# A minibinder against a DUF222 domain-containing protein

An isoleucine on a surface loop marks the middle of this site, offering a greasy side chain for a binder to cover. The target is a DUF222 domain-containing protein from Chloroflexota, possibly just one domain of it, and the binder was a 63-residue miniprotein that faced it with five strands.

Target sequence: MNPLDEKTVEAVQQRAKDGRLGCADAFQIAGDLAVSPSMVGRAADALDVRLARCQLGLFGYGERKRIIVPAESVTADLEQAIREGLILGRLPCAVAWAIAVRFGIPRLEVASAAEKLEISLGQCQLGAF

Starting binder: RKFKLLRRKYRAGNIEVWWAEEDDREYTLILVRNSDGRVTQVQAITLNGWERLDYEDVELEEV

Co-folded model of the target and the binder:
Amino acid sequence: MNPLDEKTVEAVQQRAKDGRLGCADAFQIAGDLAVSPSMVGRAADALDVRLARCQLGLFGYGERKRIIVPAESVTADLEQAIREGLILGRLPCAVAWAIAVRFGIPRLEVASAAEKLEISLGQCQLGAF
Amino acid sequence: RKFKLLRRKYRAGNIEVWWAEEDDREYTLILVRNSDGRVTQVQAITLNGWERLDYEDVELEEV
């Protein structure tokens, strides 16, 4: 495991607000510094900064906490993609993002489809879940 | 850490999921690649849990 990157720690400190760092902001740090999202998640943990505003809607939305609402329906093709992507019964965050790109839909819409199918999300790329 | 990639279970866009082995232990790996094909994330998953690995610490060998 690589040591924590000092520039990444500084970026998390600079971007965090009220002890929280948004998922999108974490990925922007990773992209800007050419480090893995894992490194950014570790830096946040070391700084006791909470991750927020999960792009799949699972956590970090204040009093509501999660914003996922089950989709009204799920197409057969989308359901198949989700089920094919499961690892030990859960849909990994990275896989959900790839499905979103493949189908040209928002990441939250993939999460809503999984919710309708009663499939849990897992393996947060930043380590929150 | 050195993984032998045994079989690709799934591929979508820039991610691949592989059945893999390290020292005779079985893992499911999630690999995320950038636009030039280099691996930039590795997650290793077993029945007992999972870990996010720094891609610089990982060697991958297709068998």

All structures and binding outcomes here came from computer prediction, and none was measured.

At the start, binder Val17, Thr28, Ile30 and Ile45 surrounded that isoleucine, the target's Ile87. On one side, binder strands 1 and 2 met the target helix bearing Ala94, Val95 and Ala98. On the other, strands 4 and 5 and the following loop made largely polar contacts. Each trial mutated the best design so far and was judged against it.

## The two flanks of the interface

In trial 1, p.Tyr10Asn + p.Arg52Thr was predicted to impair binding severely. Binder Tyr10 had rested on target Glu84, Gly85 and Val95, while binder Arg52 had hydrogen-bonded to target Ser38 and the Leu126 backbone. The variant could not be placed reliably on the target. Both replacements were shorter, but their effects could not be separated, and the pair was dropped.

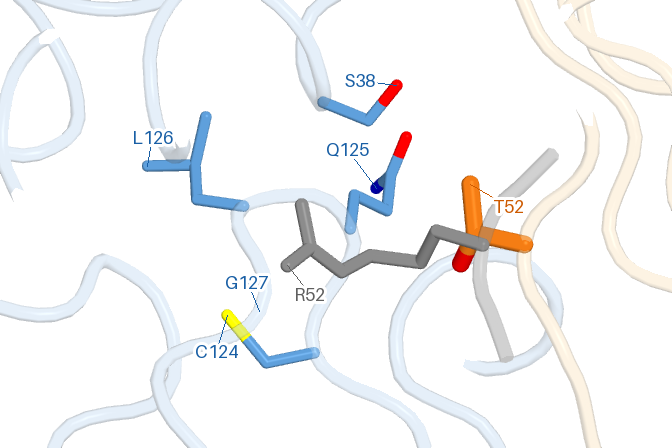
Binder p.Arg52Thr near target Ser38, Leu126 and Gly127, with the old side chain gray, the new one orange and target residues blue. The close-ups each come from a single predicted structure, whose polar contacts are dashed; the discussion ignores those that don't recur across predictions.

Trial 2 tested p.Gln41Asp, and computed binding went down. On binder strand 4, Gln41 had lain against target Pro37 and hydrogen-bonded to target Gln125. Aspartate is shorter and cannot donate a hydrogen bond, which may have mattered, although the model gave no dependable arrangement to inspect. Glutamine stayed.

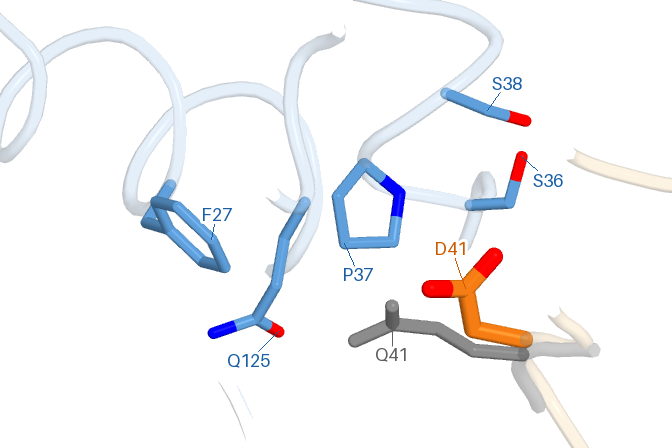
Binder p.Gln41Asp beside target Pro37 and Gln125.

With p.Tyr10Phe + p.Asp54Glu in trial 3, computed binding went up sharply. Binder Phe10 kept the tyrosine's contacts and added target Ile99, plausibly because a ring without a hydroxyl suited that nonpolar patch. Binder Glu54 still touched target Asn2, but exchanged the aspartate's bond to the Asn2 backbone and salt bridge with target Arg42 for a hydrogen bond to target Ser36. Binder Asp57 also lost its bond to the target Met1 backbone. Neither mutation could be credited alone, and both were carried forward.

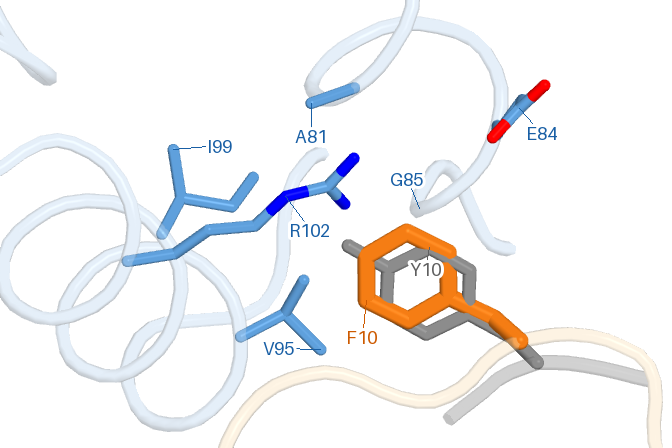
Binder p.Tyr10Phe among target Glu84, Gly85, Val95 and Ile99.

## The loop facing the target's amino terminus

Trial 4, p.Asp57Gln, left computed binding essentially unchanged. Binder Asp57 had only grazed target Asn2, whereas glutamine hydrogen-bonded to it and leaned on target Met1. Chain ends are often mobile, so contacts there may have been worth little. The mutation was not kept.

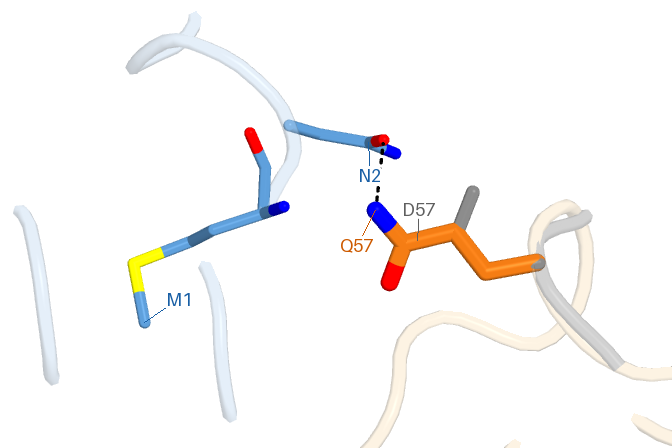
Binder p.Asp57Gln next to target Met1 and Asn2.

Computed binding went down steeply in trial 5, with p.Glu54Asn. The shorter, neutral side chain still touched target Asn2 but no longer bonded to target Ser36. Nearby, binder Arg52 lost its hydrogen bonds to target Ser38 and Leu126 and its contact with Gly127. Glutamate's reach and charge may therefore have steadied this whole polar edge, and it remained in place.

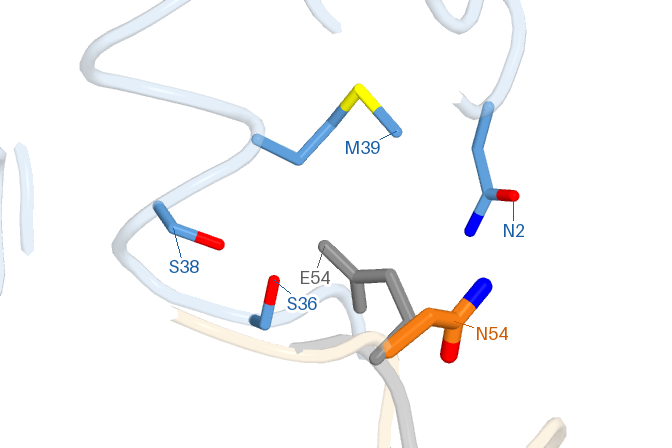
Binder p.Glu54Asn near target Asn2, Ser36 and Ser38.

The pair in trial 6, p.Phe10Leu + p.Glu54Gln, was predicted to impair binding greatly. Leucine removed the flat binder ring that had covered target Gly85, Val95 and Ile99, and glutamine removed the charge from the binder side chain bonded to target Ser36. No trustworthy complex emerged, so the responsible change stayed uncertain, and both were discarded.

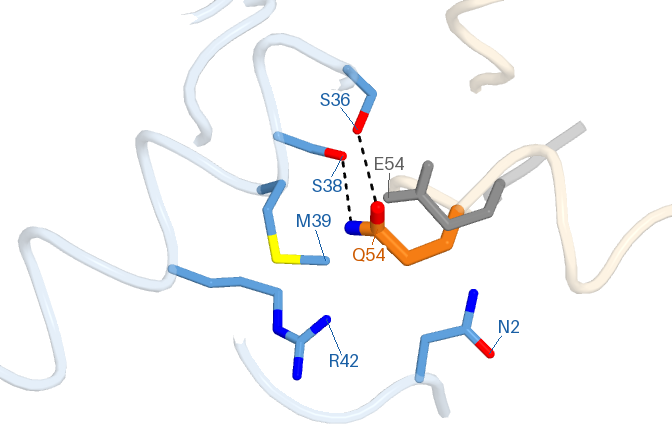
Binder p.Glu54Gln near target Asn2, Ser36 and Arg42.

## Strands 4 and 5 and the target's carboxyl terminus

In trial 7, p.Arg52Asp was predicted to impair binding. Binder Arg52 had hydrogen-bonded to target Ser38 and the Leu126 backbone while lying against Gly127. Aspartate retained only a touch on Ser38, and a new contact between binder Trp50 and target Phe129 did not make up the difference. The site probably needed a long hydrogen-bond donor, so arginine stayed.

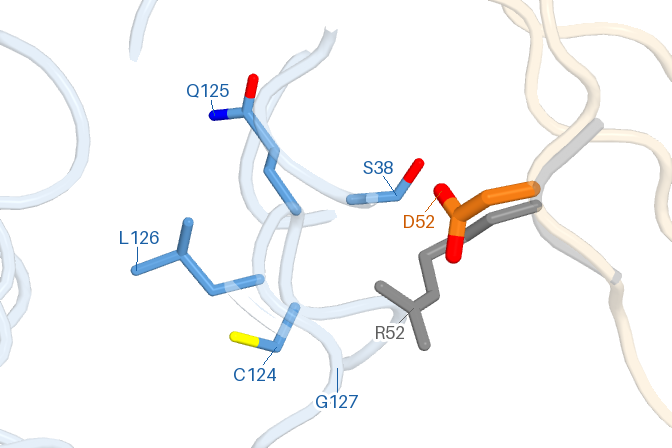
Binder p.Arg52Asp beside target Ser38, Leu126 and Gly127.

Trial 8 combined p.Gln41Asp + p.Trp50Arg, and computed binding went far down. Like the tryptophan, binder Arg50 lay on target Gln123, and it added hydrogen bonds to the backbone of target Gln123, Cys124 and Phe129. However, binder Asp41 lacked the glutamine's bond to target Gln125, binder Arg52 shifted from target Leu126 toward Cys124 and Gln125, and binder Glu54 let go of target Ser36. Since Asp41 had already been unfavorable alone, the arginine's own effect was unclear. Neither mutation was retained.

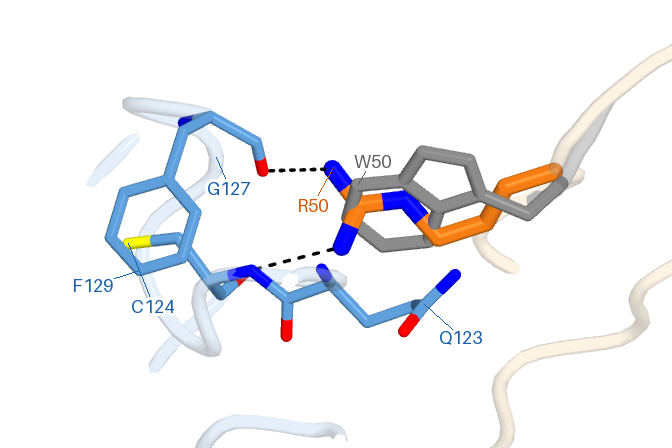
Binder p.Trp50Arg near target Gln123, Cys124 and Phe129.

## Strands 1 and 2 against the helix

The mutation in trial 9, p.Ala12Leu, was predicted to improve binding. Binder Ala12 had reached only target Ala98, while leucine extended along the helix to Ile99 and Arg102. Covering more nonpolar surface, perhaps including the arginine's hydrocarbon stem, was the likely reason. Leu12 joined the best design so far.

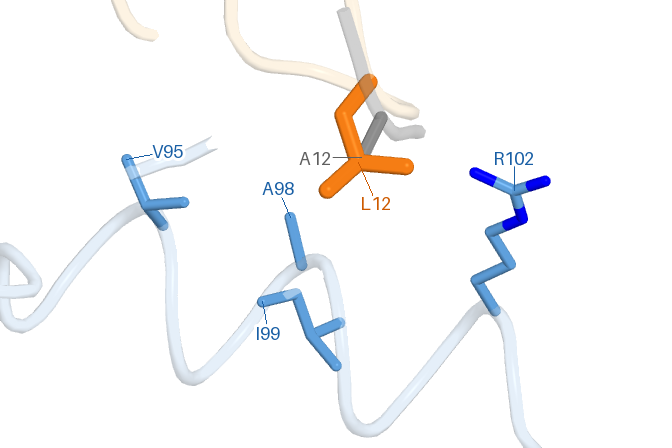
Binder p.Ala12Leu against target Ala98, Ile99 and Arg102.

Computed binding went up with p.Ile15Val in trial 10. On binder strand 2, both side chains sat against target Ala94 and Ala98, so the contacts did not explain the gain. The smaller valine may simply have fitted more comfortably against the helix. It was carried forward.

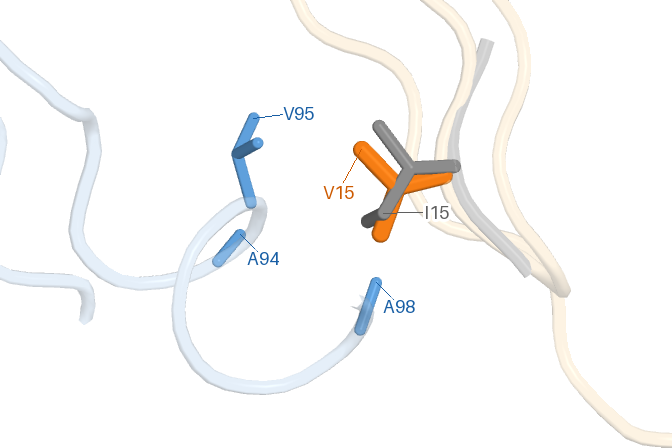
Binder p.Ile15Val facing target Ala94, Val95 and Ala98.

## Strands 3 and 4 and the polar loop

In trial 11, p.Ile45Ser + p.Tyr55His sent computed binding down. Binder Ile45 had been seated on target Ile87 and Gln123, which the small, polar serine scarcely reached. Binder position 55 made no lasting target contact with either side chain. Lost packing at position 45 was thus the likelier cause, though it was not isolated, and the pair was set aside.

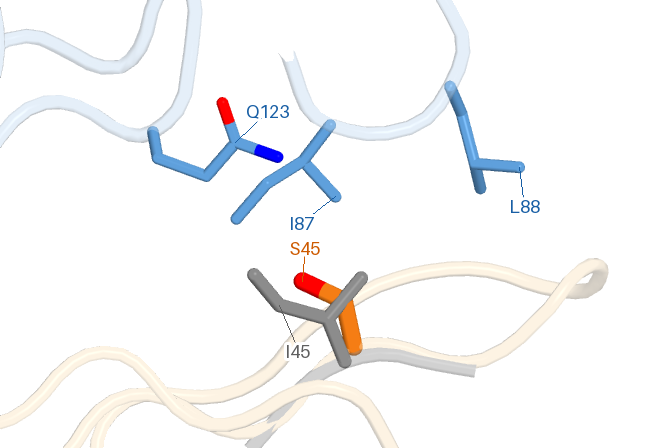
Binder p.Ile45Ser near target Ile87 and Gln123.

Trial 12, p.Ile45Met + p.Glu54Asp, was predicted to impair binding. Binder Met45 touched the same target residues as isoleucine. In the best design so far, binder Glu54 now formed a salt bridge with target Arg42 as well as its bond to Ser36. Aspartate kept the bridge but bonded to the target Asn2 backbone instead of Ser36. Binder Tyr55 gained contact with Ser36, while binder Gln43 and Arg52 lost hydrogen bonds to target Gln123 and Ser38, respectively. Methionine's flexibility or aspartate's shorter reach could have been responsible, and neither was adopted.

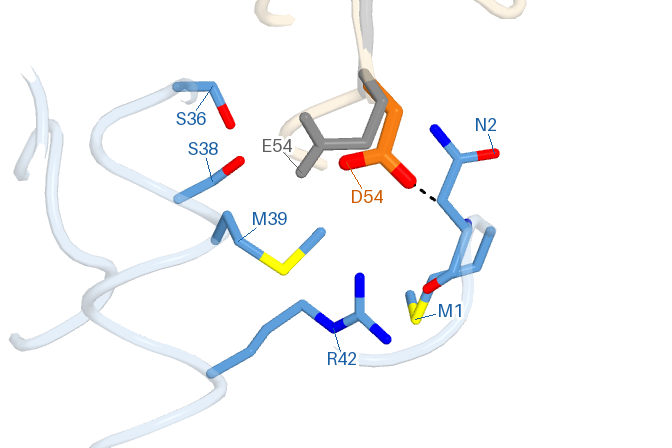
Binder p.Glu54Asp among target Asn2, Ser36 and Arg42.

A large drop in computed binding followed p.Ile45Asp + p.Asp57Val in trial 13. Binder Asp45 only brushed target Ile87, Leu88 and Gln123, and binder Val57 stayed as marginal to target Asn2 as its predecessor. Binder Leu47 came off target Leu88, and binder Arg52 and Glu54 lost their bonds to target Ser38 and Ser36, despite some new loop contacts. A charge beside the hydrophobic center was the more plausible cause. Both mutations were dropped.

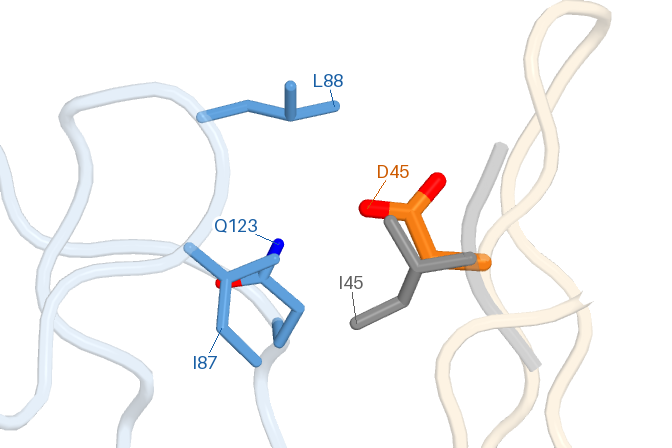
Binder p.Ile45Asp beside target Ile87, Leu88 and Gln123.

For p.Ile30Tyr + p.Glu54Tyr in trial 14, computed binding went down. Binder Tyr30 preserved the isoleucine's contacts with target Ile87 and Pro92. Binder Tyr54 rested on target Met1 and Asn2, without the glutamate's links to Ser36 and Arg42. Packing on the helix side also shifted, with binder Phe10 leaving target Glu84 and Val95. Either the missing polar links or the added bulk at position 30 might have hurt, and the pair was not kept.

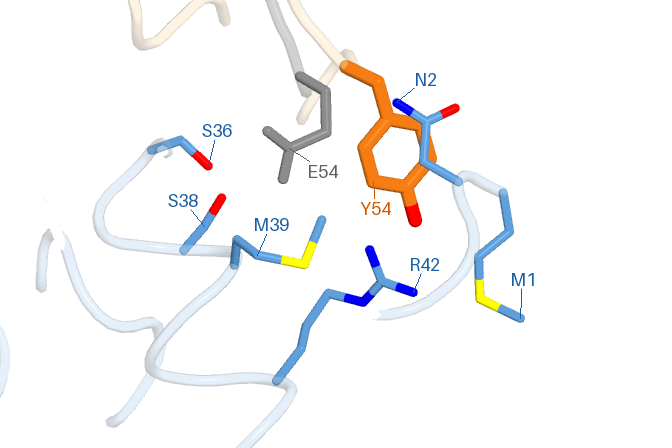
Binder p.Glu54Tyr near target Met1, Asn2, Ser36 and Arg42.

Trial 15 introduced p.Val32Ile, and computed binding held about level. The larger side chain on binder strand 3 turned a glancing contact with target Ala94 into real packing. Meanwhile binder Phe10 lost target Glu84 and binder Val15 lost target Ala98, so the changes may have cancelled. Valine stayed.

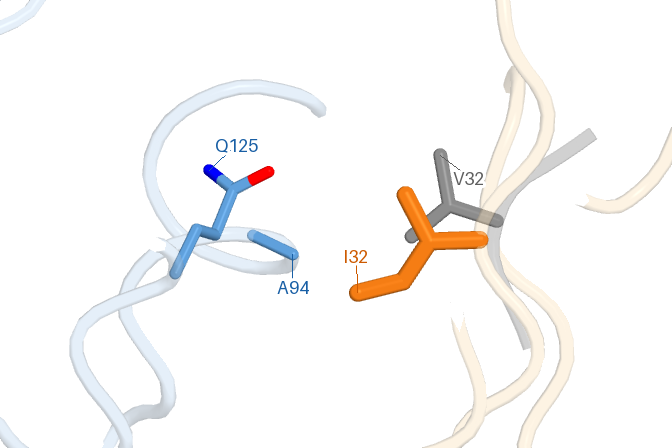
Binder p.Val32Ile next to target Ala94.

In trial 16, p.Ile45Trp was predicted to impair binding heavily. Tryptophan kept the isoleucine's contacts with target Ile87 and Gln123 and reached Leu88, but binder Leu47 lost Leu88 and binder Arg52 came away from target Ser38. The large ring probably crowded its neighbors, suggesting that this spot needed the right size as well as hydrophobicity. Ile45 was retained.

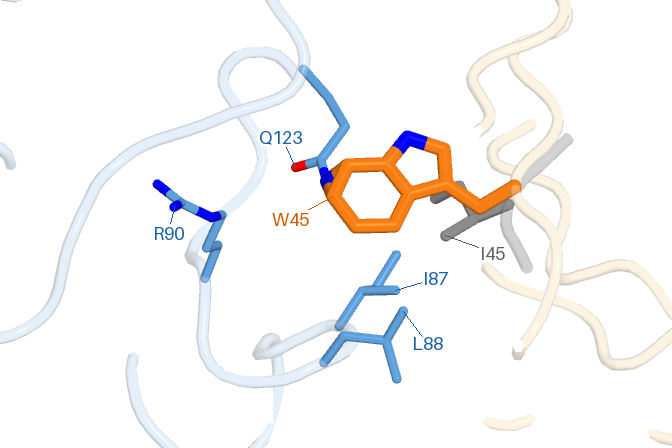
Binder p.Ile45Trp against target Ile87, Leu88 and Gln123.

## Strands 1 to 3 along the helix and central loop

With p.Leu12Asp in trial 17, computed binding went down. Binder Asp12 formed a salt bridge with target Arg102 and still touched Ala98, but gave up Ile99, while binder Val15 picked up target Val95. An exposed salt bridge competes with water and apparently did not repay the lost nonpolar contact. Leucine stayed.

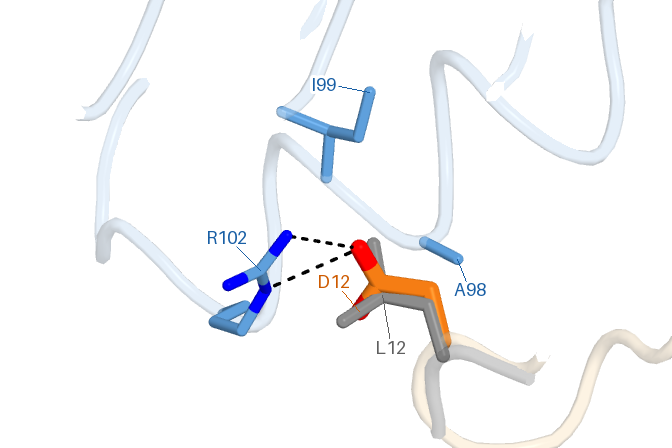
Binder p.Leu12Asp near target Ala98, Ile99 and Arg102.

Trial 18, p.Val17Ile + p.Thr28Tyr, was predicted to improve binding. Both binder positions kept their hold on target Ile87, with Ile17 extending to target Gly85 and Tyr28 to target Leu88. Binder Lys9 also gained a hydrogen bond to the target Glu84 backbone. Fuller coverage of the central loop probably helped, although neither mutation was tested alone. Both were kept.

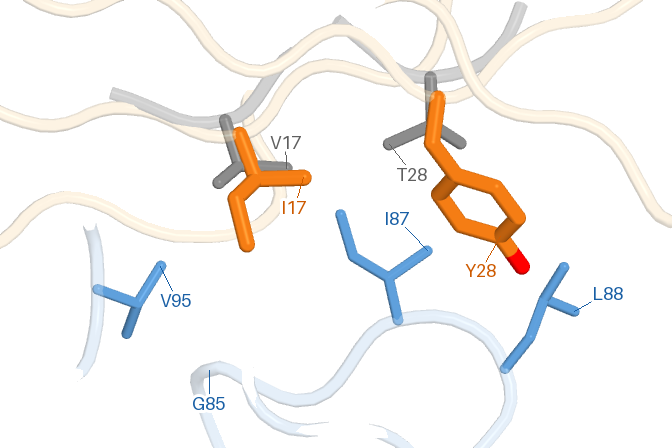
Binder p.Val17Ile + p.Thr28Tyr around target Gly85, Ile87 and Leu88.

## The whole interface

The best design overall carried p.Tyr10Phe + p.Ala12Leu + p.Ile15Val + p.Val17Ile + p.Thr28Tyr + p.Asp54Glu. Its predicted binding was far better than that of the starting design, and its interface was modelled with confidence.

Final binder: RKFKLLRRKFRLGNVEIWWAEEDDREYYLILVRNSDGRVTQVQAITLNGWERLEYEDVELEEV

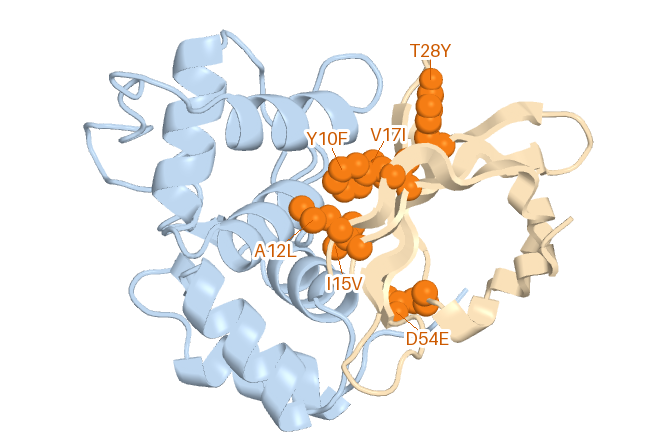
The final complex, with the target pale blue, the binder pale orange and side chains that differ from the start as orange spheres.

The predictions favored close nonpolar cover over target Ile87 and Leu88, supplied by binder Ile17, Tyr28, Ile30, Ile45 and Leu47. Position 45 did best with isoleucine, as designs with a small polar, charged, flexible or bulky replacement all fared worse, though only tryptophan was tested alone. Along the target helix, the favored binder residues were phenylalanine at 10, leucine at 12 and compact valine at 15.

On the polar side, the predictions favored long binder side chains: Gln41 for target Gln125, Arg52 for target Ser38 and the Leu126 backbone, and Glu54 for target Ser36 and Arg42. They disfavored aspartate at binder positions 12, 41 and 52, and shortening or neutralizing Glu54. Extra contacts from binder positions 32 and 57 brought no computed benefit, and gaining a contact was generally a poor trade when neighboring residues lost theirs.